Variants of a minibinder against a maltose-specific EIICB component

The target was the PTS system maltose-specific EIICB component from Actinomycetaceae.

Target sequence, possibly a single domain of the protein: METASLLLQSLGGTSNIQDIEPCMLRIRIEVKSPEKVDDTGLRLPEVLAVVRSGHVIQLVLGAGAGKIALQMLHLCLPHGVSAGTQRSVSHALL

Starting minibinder, 89 residues: PPLSRAELEALLERWLPELVAEMDSKGPEGKAFKQFMEVLKPRIPDPEDAIELMKSLAADIIREGDDFIFEFNDENGNIHTFLMTFKNQ

Predicted complex (target, then binder):
Amino acid sequence: METASLLLQSLGGTSNIQDIEPCMLRIRIEVKSPEKVDDTGLRLPEVLAVVRSGHVIQLVLGAGAGKIALQMLHLCLPHGVSAGTQRSVSHALL
Amino acid sequence: PPLSRAELEALLERWLPELVAEMDSKGPEGKAFKQFMEVLKPRIPDPEDAIELMKSLAADIIREGDDFIFEFNDENGNIHTFLMTFKNQ
């Protein structure tokens, strides 16, 4: 839970999250304002790599990525952010 | 409608060896991408998962059709950053 909270804070807070797509080894996040993302804050020990393109940020976390993505989604639900797309998660992770 | 994941993966299977070879030939960016893959491979216990990660990243790069910035730490804590560009042809 602490890792998920720190990542959300570094992504500009839950209000900056447009979409979270859990993947087997990584998390794909779409943000509203890329300029609010703190790249230094994303470099937690669990994060193997950060891949950025425009509004899309992908965090490579390895085997624990799905759990952290679900924790991030859980933290976002009370603030009006919907769960991410199901089609990518189902195909990529199963 | 956008291409399905299966259609993207089929396209990537034709280009994956060329993608790896092209990255080897790109000097500092190619060396950085190889180092990135070498850092990730041992930390992913199942080699098939490492292959699927590489395919999934390449598919996302082609789908976005733009510049990508990769950032990672090596085992000594040094930060490496490289830019990778794919152009849809």

All structures and binding outcomes described here were computed, and none was measured.

The first variant changed Leu53 to Phe in the binder's third helix and scored above the starting design. The start could not be placed on the target with confidence, whereas the variant had a defined pose, with Phe53 lying against target Met24, Leu25 and Val60. The larger ring probably filled this hydrophobic patch more fully than leucine. This variant became the reference, the best design so far and the basis for further replacements.

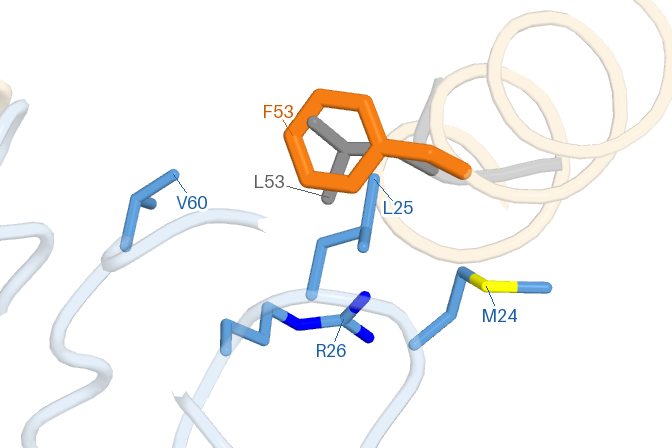
Leu53 to Phe beside target Met24, Leu25, Arg26 and Val60, with the old side chain gray, the new one orange and target residues blue. In every panel, a dashed line is a polar contact in that particular model; the text counts only contacts that most of the models share.

Changing Phe68 to Arg, in the binder's first strand, was expected to reduce affinity. Phe68 had rested on target Val51 and Ser53, and with arginine there the pose became uncertain. In this background, the ring's packing may have helped steady the strand on the target.

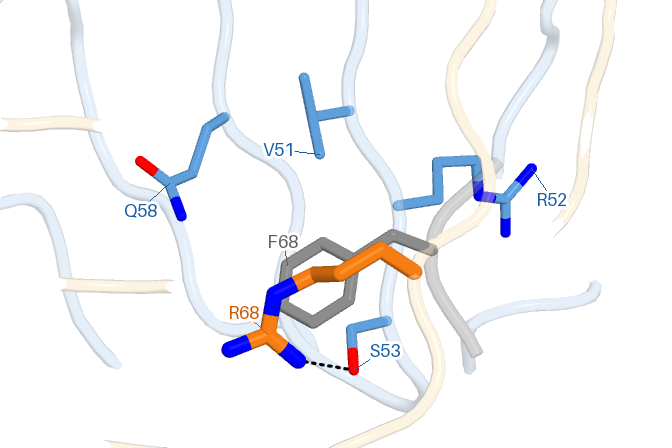
Phe68 to Arg, shown with target Val51, Arg52, Ser53 and Gln58.

The next variant combined Asp66 to Lys, Phe68 to Ser and Asn73 to Lys, and it scored above the reference. Ser68 exchanged the ring's packing for a hydrogen bond to target Ser53, while the backbone of binder Asp67 lost its bond to that residue. Lys66 grazed target Gly54, where aspartate had made no lasting contact, and Lys73 extended a light touch on target Leu48 to Arg43 and Leu44. No single replacement could be credited, and all three entered the reference.

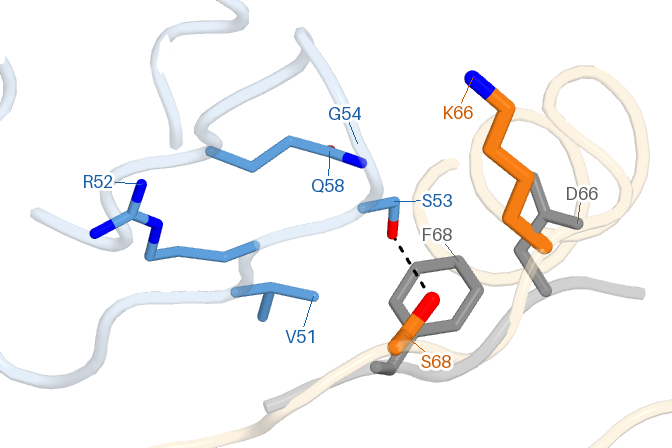
Phe68 to Ser and Asp66 to Lys near target Val51, Ser53 and Gly54.

Leu57 to Trp, in the third helix, scored below the reference. Leucine had packed against target Arg26. Tryptophan also reached target Val51 and Val60, and binder Phe36 gained contact with target Leu48. The wider contact did not help, perhaps because the bulky indole disturbed how the helix sat.

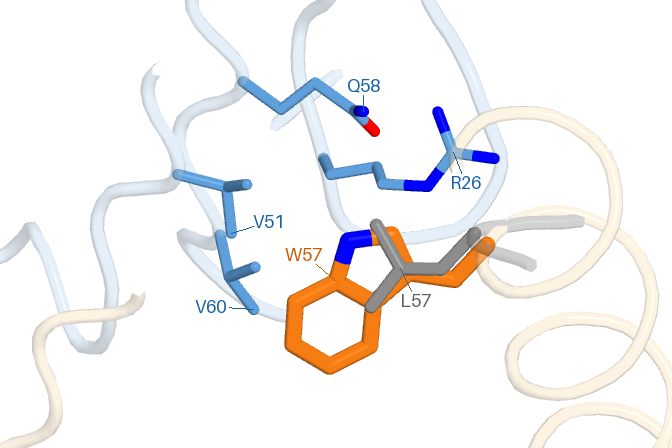
Leu57 to Trp among target Arg26, Val51, Gln58 and Val60.

At the same position, Leu57 to Asp was expected to reduce affinity greatly. The variant had no reliable placement, even though a carboxylate might in principle pair with target Arg26. The likely cost was losing leucine's nonpolar packing and putting a charge where water had limited access.

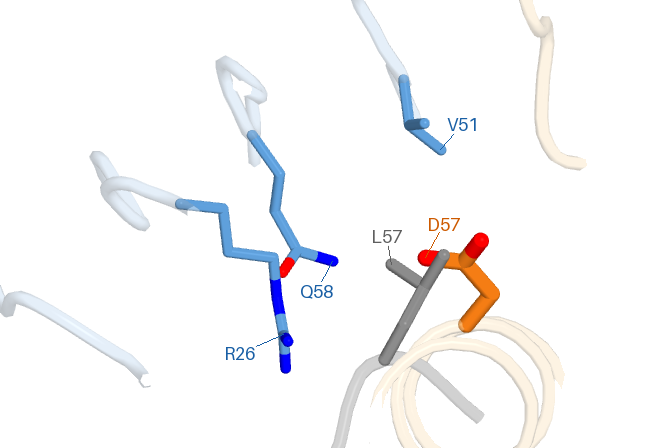
Leu57 to Asp with target Arg26, Val51 and Gln58.

With Phe53 to Lys, the binder scored far below the reference. The ring had covered target Leu25 and Val60, and the lysine variant could not be positioned with any certainty. A flexible, charged side chain was presumably a poor partner for those hydrophobic residues.

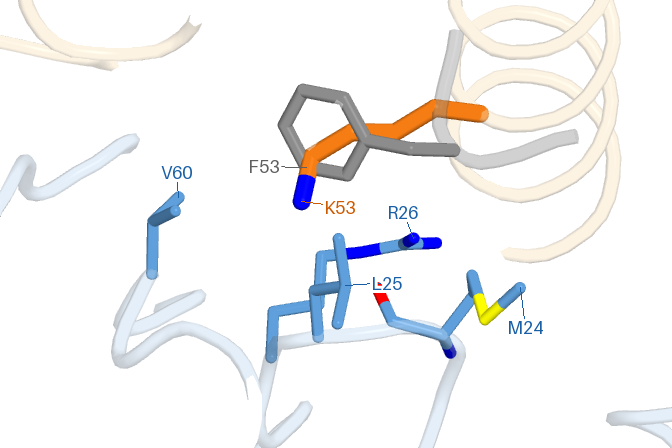
Phe53 to Lys, laid onto the reference pose, with target Met24, Leu25, Arg26 and Val60.

Trp15 to Leu, Lys66 to Glu and Ser68 to Gln together scored about level with the reference and were not kept. Binder position 15 had no steady contact with either side chain. Gln68 preserved the hydrogen bond to target Ser53, Glu66 brushed that serine instead of target Gly54, and binder Asp67 regained its backbone bond to Ser53. This edge of the interface seemed to accept different polar residues.

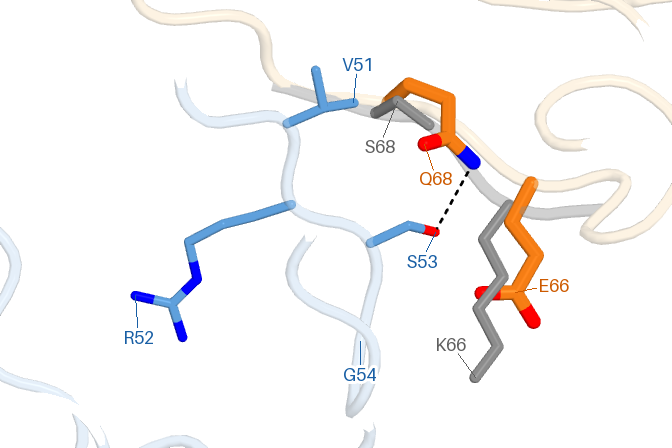
Ser68 to Gln and Lys66 to Glu alongside target Val51, Arg52, Ser53 and Gly54.

A variant carrying Pro2 to Asn, Leu8 to Val and Arg63 to Lys left predicted affinity essentially unchanged. Binder positions 2 and 8 did not engage the target before or after. Arg63 had been close to the like charge of target Arg28, and Lys63 made no stable contact, but any relief of repulsion brought no evident benefit. The reference stayed as it was.

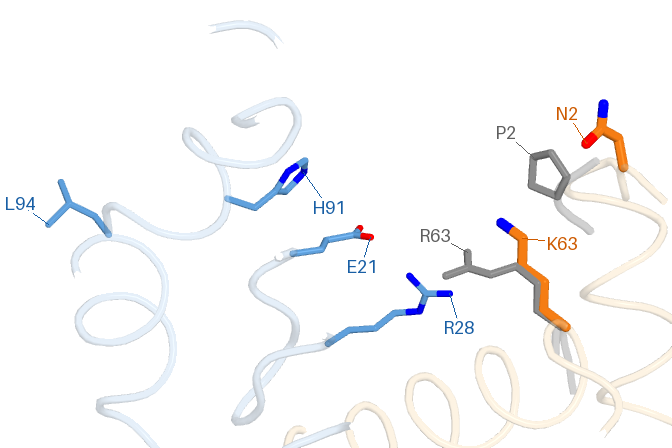
Arg63 to Lys and Pro2 to Asn, shown with target Glu21, Arg28, His91 and Leu94.

Ala59 to Met scored about the same as the reference and was set aside. Although this position lay in the third helix, neither side chain held a contact with the target, so the extra hydrophobic surface apparently went unused.

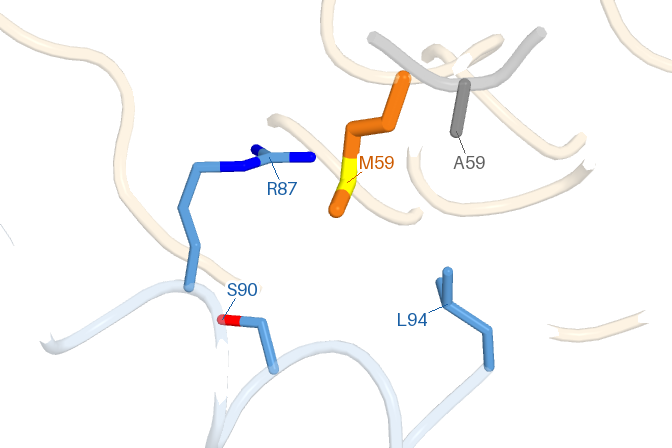
Ala59 to Met with target Arg87, Ser90 and Leu94.

Combining Pro2 to Lys, Phe53 to Val and Ser56 to Asp was expected to reduce affinity. Val53 still touched target Leu25 but no longer reached Val60. Ser56 had hydrogen-bonded to target Arg26 through both backbone and side chain, and Asp56 formed a salt bridge in place of those bonds. Binder position 2 remained uninvolved. Thinner hydrophobic packing was a plausible cause, though it was not isolated.

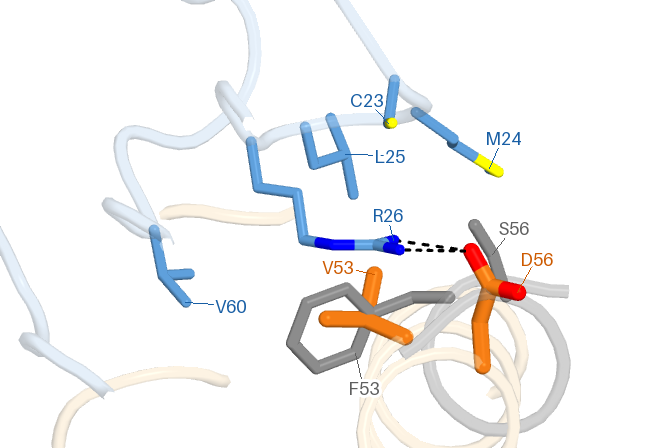
Phe53 to Val and Ser56 to Asp beside target Met24, Leu25, Arg26 and Val60.

The variant with Phe36 to Ile, Leu40 to Gln and Glu52 to Ile scored far below the reference. In the binder's second helix, Phe36 had packed against target Ala49, and Leu40 against target Leu48 and Val60. In the third, Glu52 had lain along target Met24. No dependable pose remained. A polar glutamine facing hydrophobic residues may have contributed, as may either isoleucine.

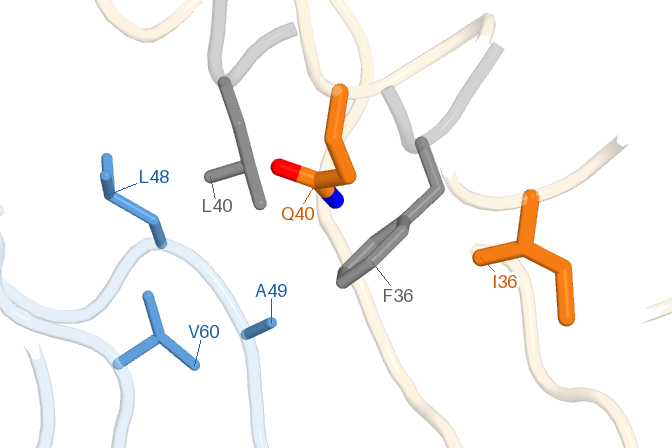
Leu40 to Gln and Phe36 to Ile near target Leu48, Ala49 and Val60.

In the first strand, Phe72 to His scored below the reference. Both rings packed against target Ala49, so the contacts alone did not explain the difference. The more polar imidazole may have been less suited to alanine's methyl group.

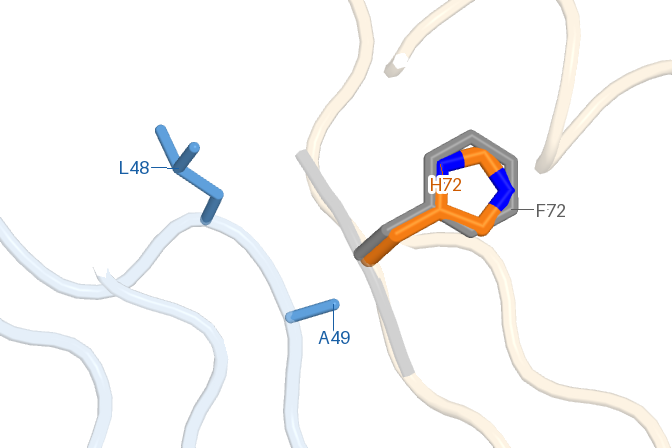
Phe72 to His with target Leu48 and Ala49.

Phe72 to Val was expected to enhance affinity greatly. Valine kept the contact with target Ala49, while binder Phe36 gained packing against target Val51 and binder Phe53 against target Arg26. Valine is nonpolar and favors strands, and its smaller size may have let the helices settle closer than either ring allowed. This variant became the reference.

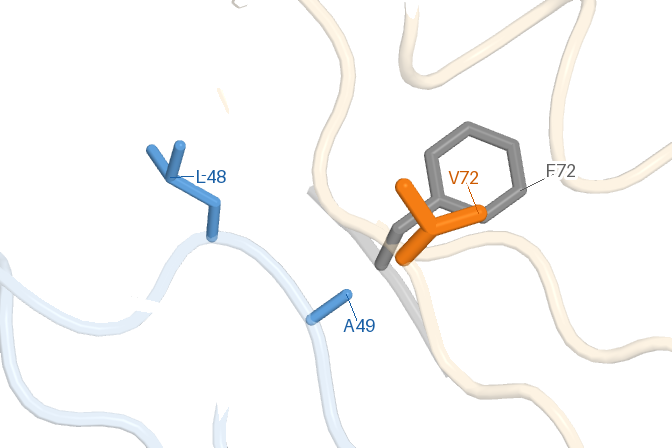
Phe72 to Val with target Leu48 and Ala49.

Changing Asp60 to Leu in the third helix gave a variant that scored below the new reference. A salt bridge with target Arg26 gave way to packing against target Arg28 and Gln58, and binder Glu64 lost contact with target Val56. This polar, positively charged part of the target probably suited a carboxylate better than a hydrocarbon.

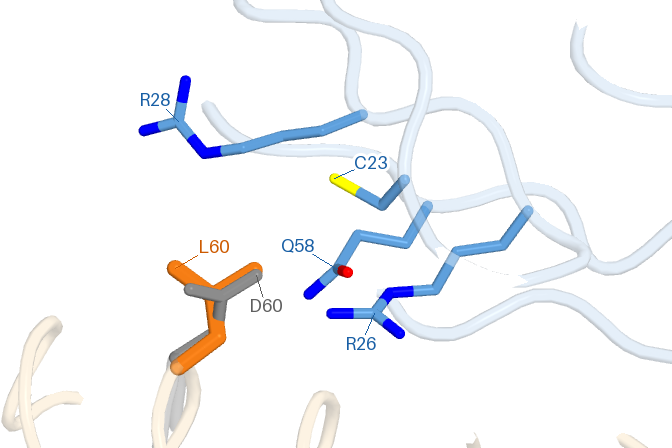
Asp60 to Leu among target Cys23, Arg26, Arg28 and Gln58.

Leu57 to Tyr scored far below the reference. Tyrosine retained the contact with target Arg26 and added target Val51 and Gln58. Binder Asp67 gained a backbone hydrogen bond to target Ser53, but binder Glu64 came away from target Val56. As with tryptophan, a large ring touched more and fared worse, suggesting a space better fitted to leucine.

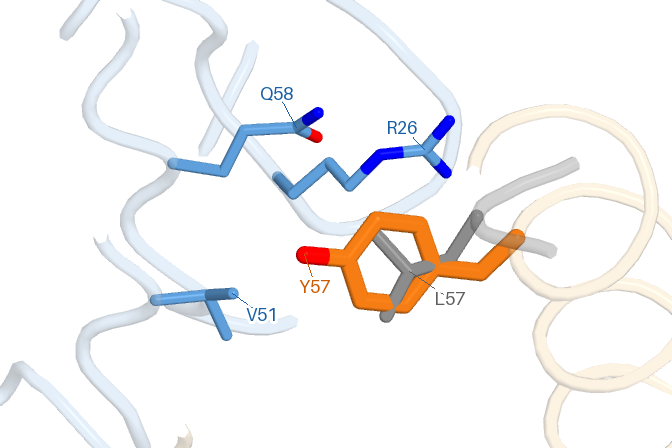
Leu57 to Tyr beside target Arg26, Val51 and Gln58.

Together, Leu12 to Phe, Ser68 to Arg and Phe86 to Val were expected to enhance affinity, and all were carried into the reference. Binder positions 12 and 86 had no persistent target contact in either form. Arg68 gave up serine's hydrogen bond to target Ser53 and only skimmed target Val51, Arg52, Ser53 and Gln58, while the backbone of binder Asp67 bonded to Ser53. Binder Asp60 traded its salt bridge with target Arg26 for a hydrogen bond to target Gln58, and binder Glu64 lost its packing against target Val56. These mixed changes did not identify the source of the gain. Arg68 had fared worse when it replaced phenylalanine in an earlier background, so either its effect depended on context or the accompanying replacements outweighed it.

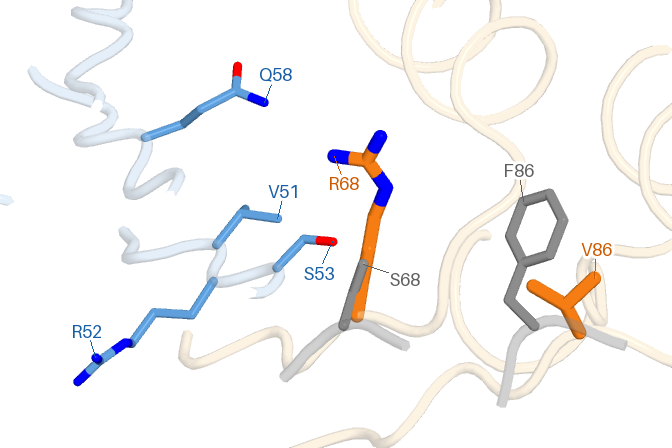
Ser68 to Arg and Phe86 to Val, shown with target Val51, Arg52, Ser53 and Gln58.

A variant with Glu52 to Lys, Asp67 to Pro and Phe70 to Pro scored far below the reference. Glu52 had contacted target Met24, the Asp67 backbone had bonded to target Ser53, and Phe70 had covered target Val51. Afterwards the binder had no convincing pose. Proline lacks an amide hydrogen and fits poorly within strands, so the prolines may have disrupted pairing with the target's strand, although the charge reversal could also have mattered.

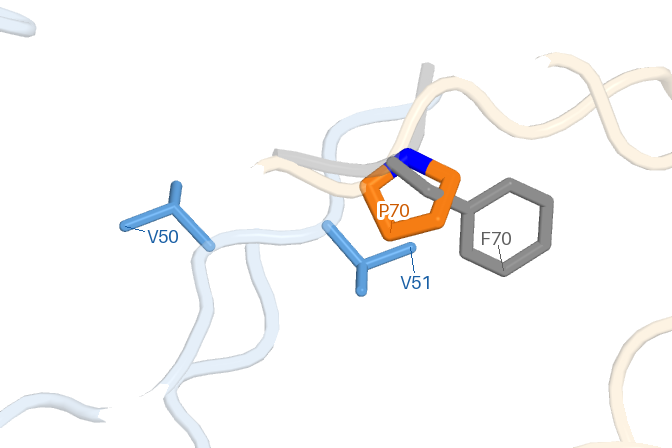
Phe70 to Pro next to target Val50 and Val51.

Phe53 to Val, Arg68 to Tyr and Ile69 to Asp were jointly expected to reduce affinity. Of the ring's target partners, Met24, Leu25 and Val60, valine kept only Leu25, and binder Asp49 also lost Met24. New packing by Tyr68 against target Val51 and Ser53, and by binder Leu40 against target Val60, did not compensate. Asp69 preserved isoleucine's backbone hydrogen bond with target Arg52. Both variants containing Val53 had thus fallen behind, consistent with a need for the ring, though neither tested it alone.

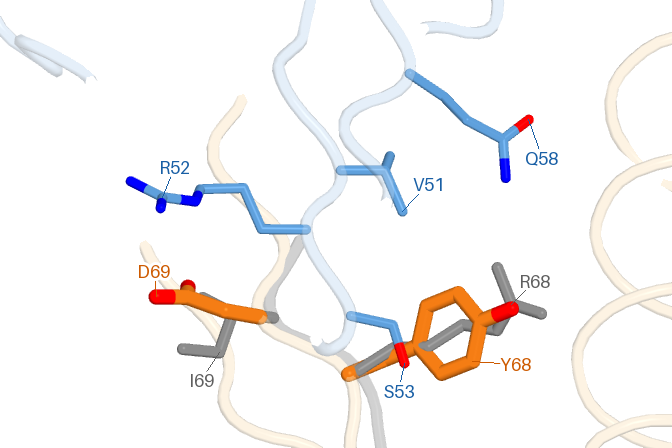
Arg68 to Tyr and Ile69 to Asp alongside target Val51, Arg52, Ser53 and Gln58.

With Ile44 to Met, Glu52 to Asn and Leu57 to Gln, the binder scored far below the reference. The original residues had packed against target Leu25, Met24 and Arg26, respectively, and the variant's placement was unresolved. Making position 57 polar may have been costly, as it had appeared to be with aspartate, but the three effects could not be separated.

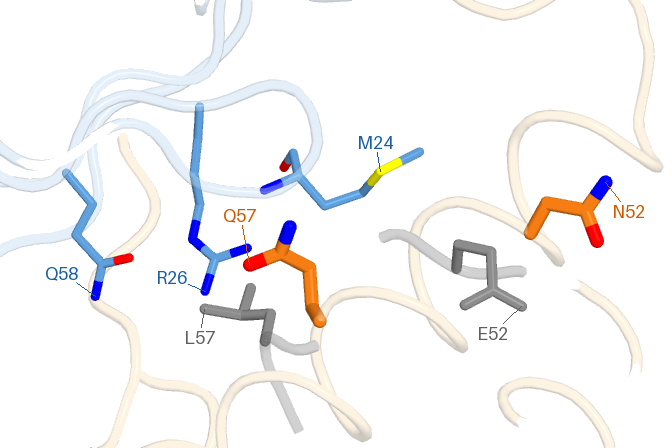
Leu57 to Gln and Glu52 to Asn, laid onto the reference pose, with target Met24, Arg26 and Gln58.

The best design overall was the variant that introduced Phe12, Arg68 and Val86, which also retained Phe53, Lys66, Val72 and Lys73 from earlier references. It scored far above the start, and its interface was predicted with confidence.

Final sequence: PPLSRAELEALFERWLPELVAEMDSKGPEGKAFKQFMEVLKPRIPDPEDAIEFMKSLAADIIREGKDRIFEVKDENGNIHTFLMTVKNQ

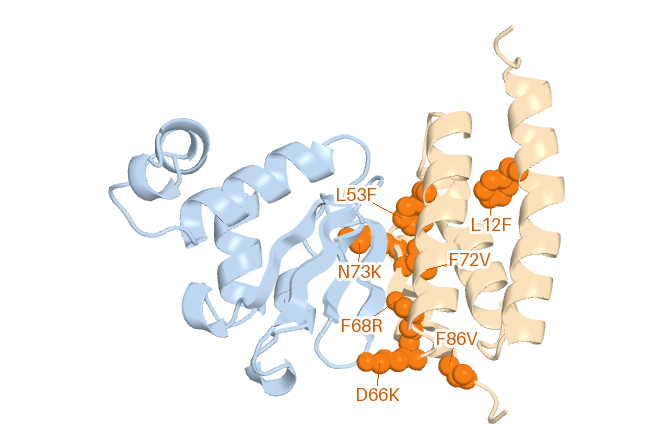
The whole final complex, with the target pale blue, the binder pale orange and side chains that differ from the start as orange spheres.

The predictions favored a binder that paired a strand with the target and covered the neighboring hydrophobic surface. The backbones of binder Ile69, Glu71 and Lys73 bonded to those of target Arg52, Val50 and Leu48, with Phe70 over target Val51 and Glu71 forming a salt bridge to target Arg43. The clearest side-chain preferences were phenylalanine at binder position 53, against target Met24, Leu25 and Val60, a medium-sized leucine at 57, against target Arg26, and a small nonpolar valine at 72, against target Ala49. Binder Phe36, Leu40 and Ile44 extended the hydrophobic cover over target Ala49, Val51, Leu48 and Leu25, but were varied only in combinations.

Polar residues appeared to suit the border, where binder Ser56, Asp60 and Glu64 met target Arg26, Gln58 and Arg28, respectively, and position 68 accepted several side chains depending on background. The predictions disfavored lysine at 53, aspartate or large rings at 57, leucine at 60 and rings at 72. Less directly, they argued against shrinking residue 53, making 40 or 57 polar, or putting proline in or beside the pairing strand. They tended to favor side chains matched to their site in size and polarity over those that simply touched more of the target.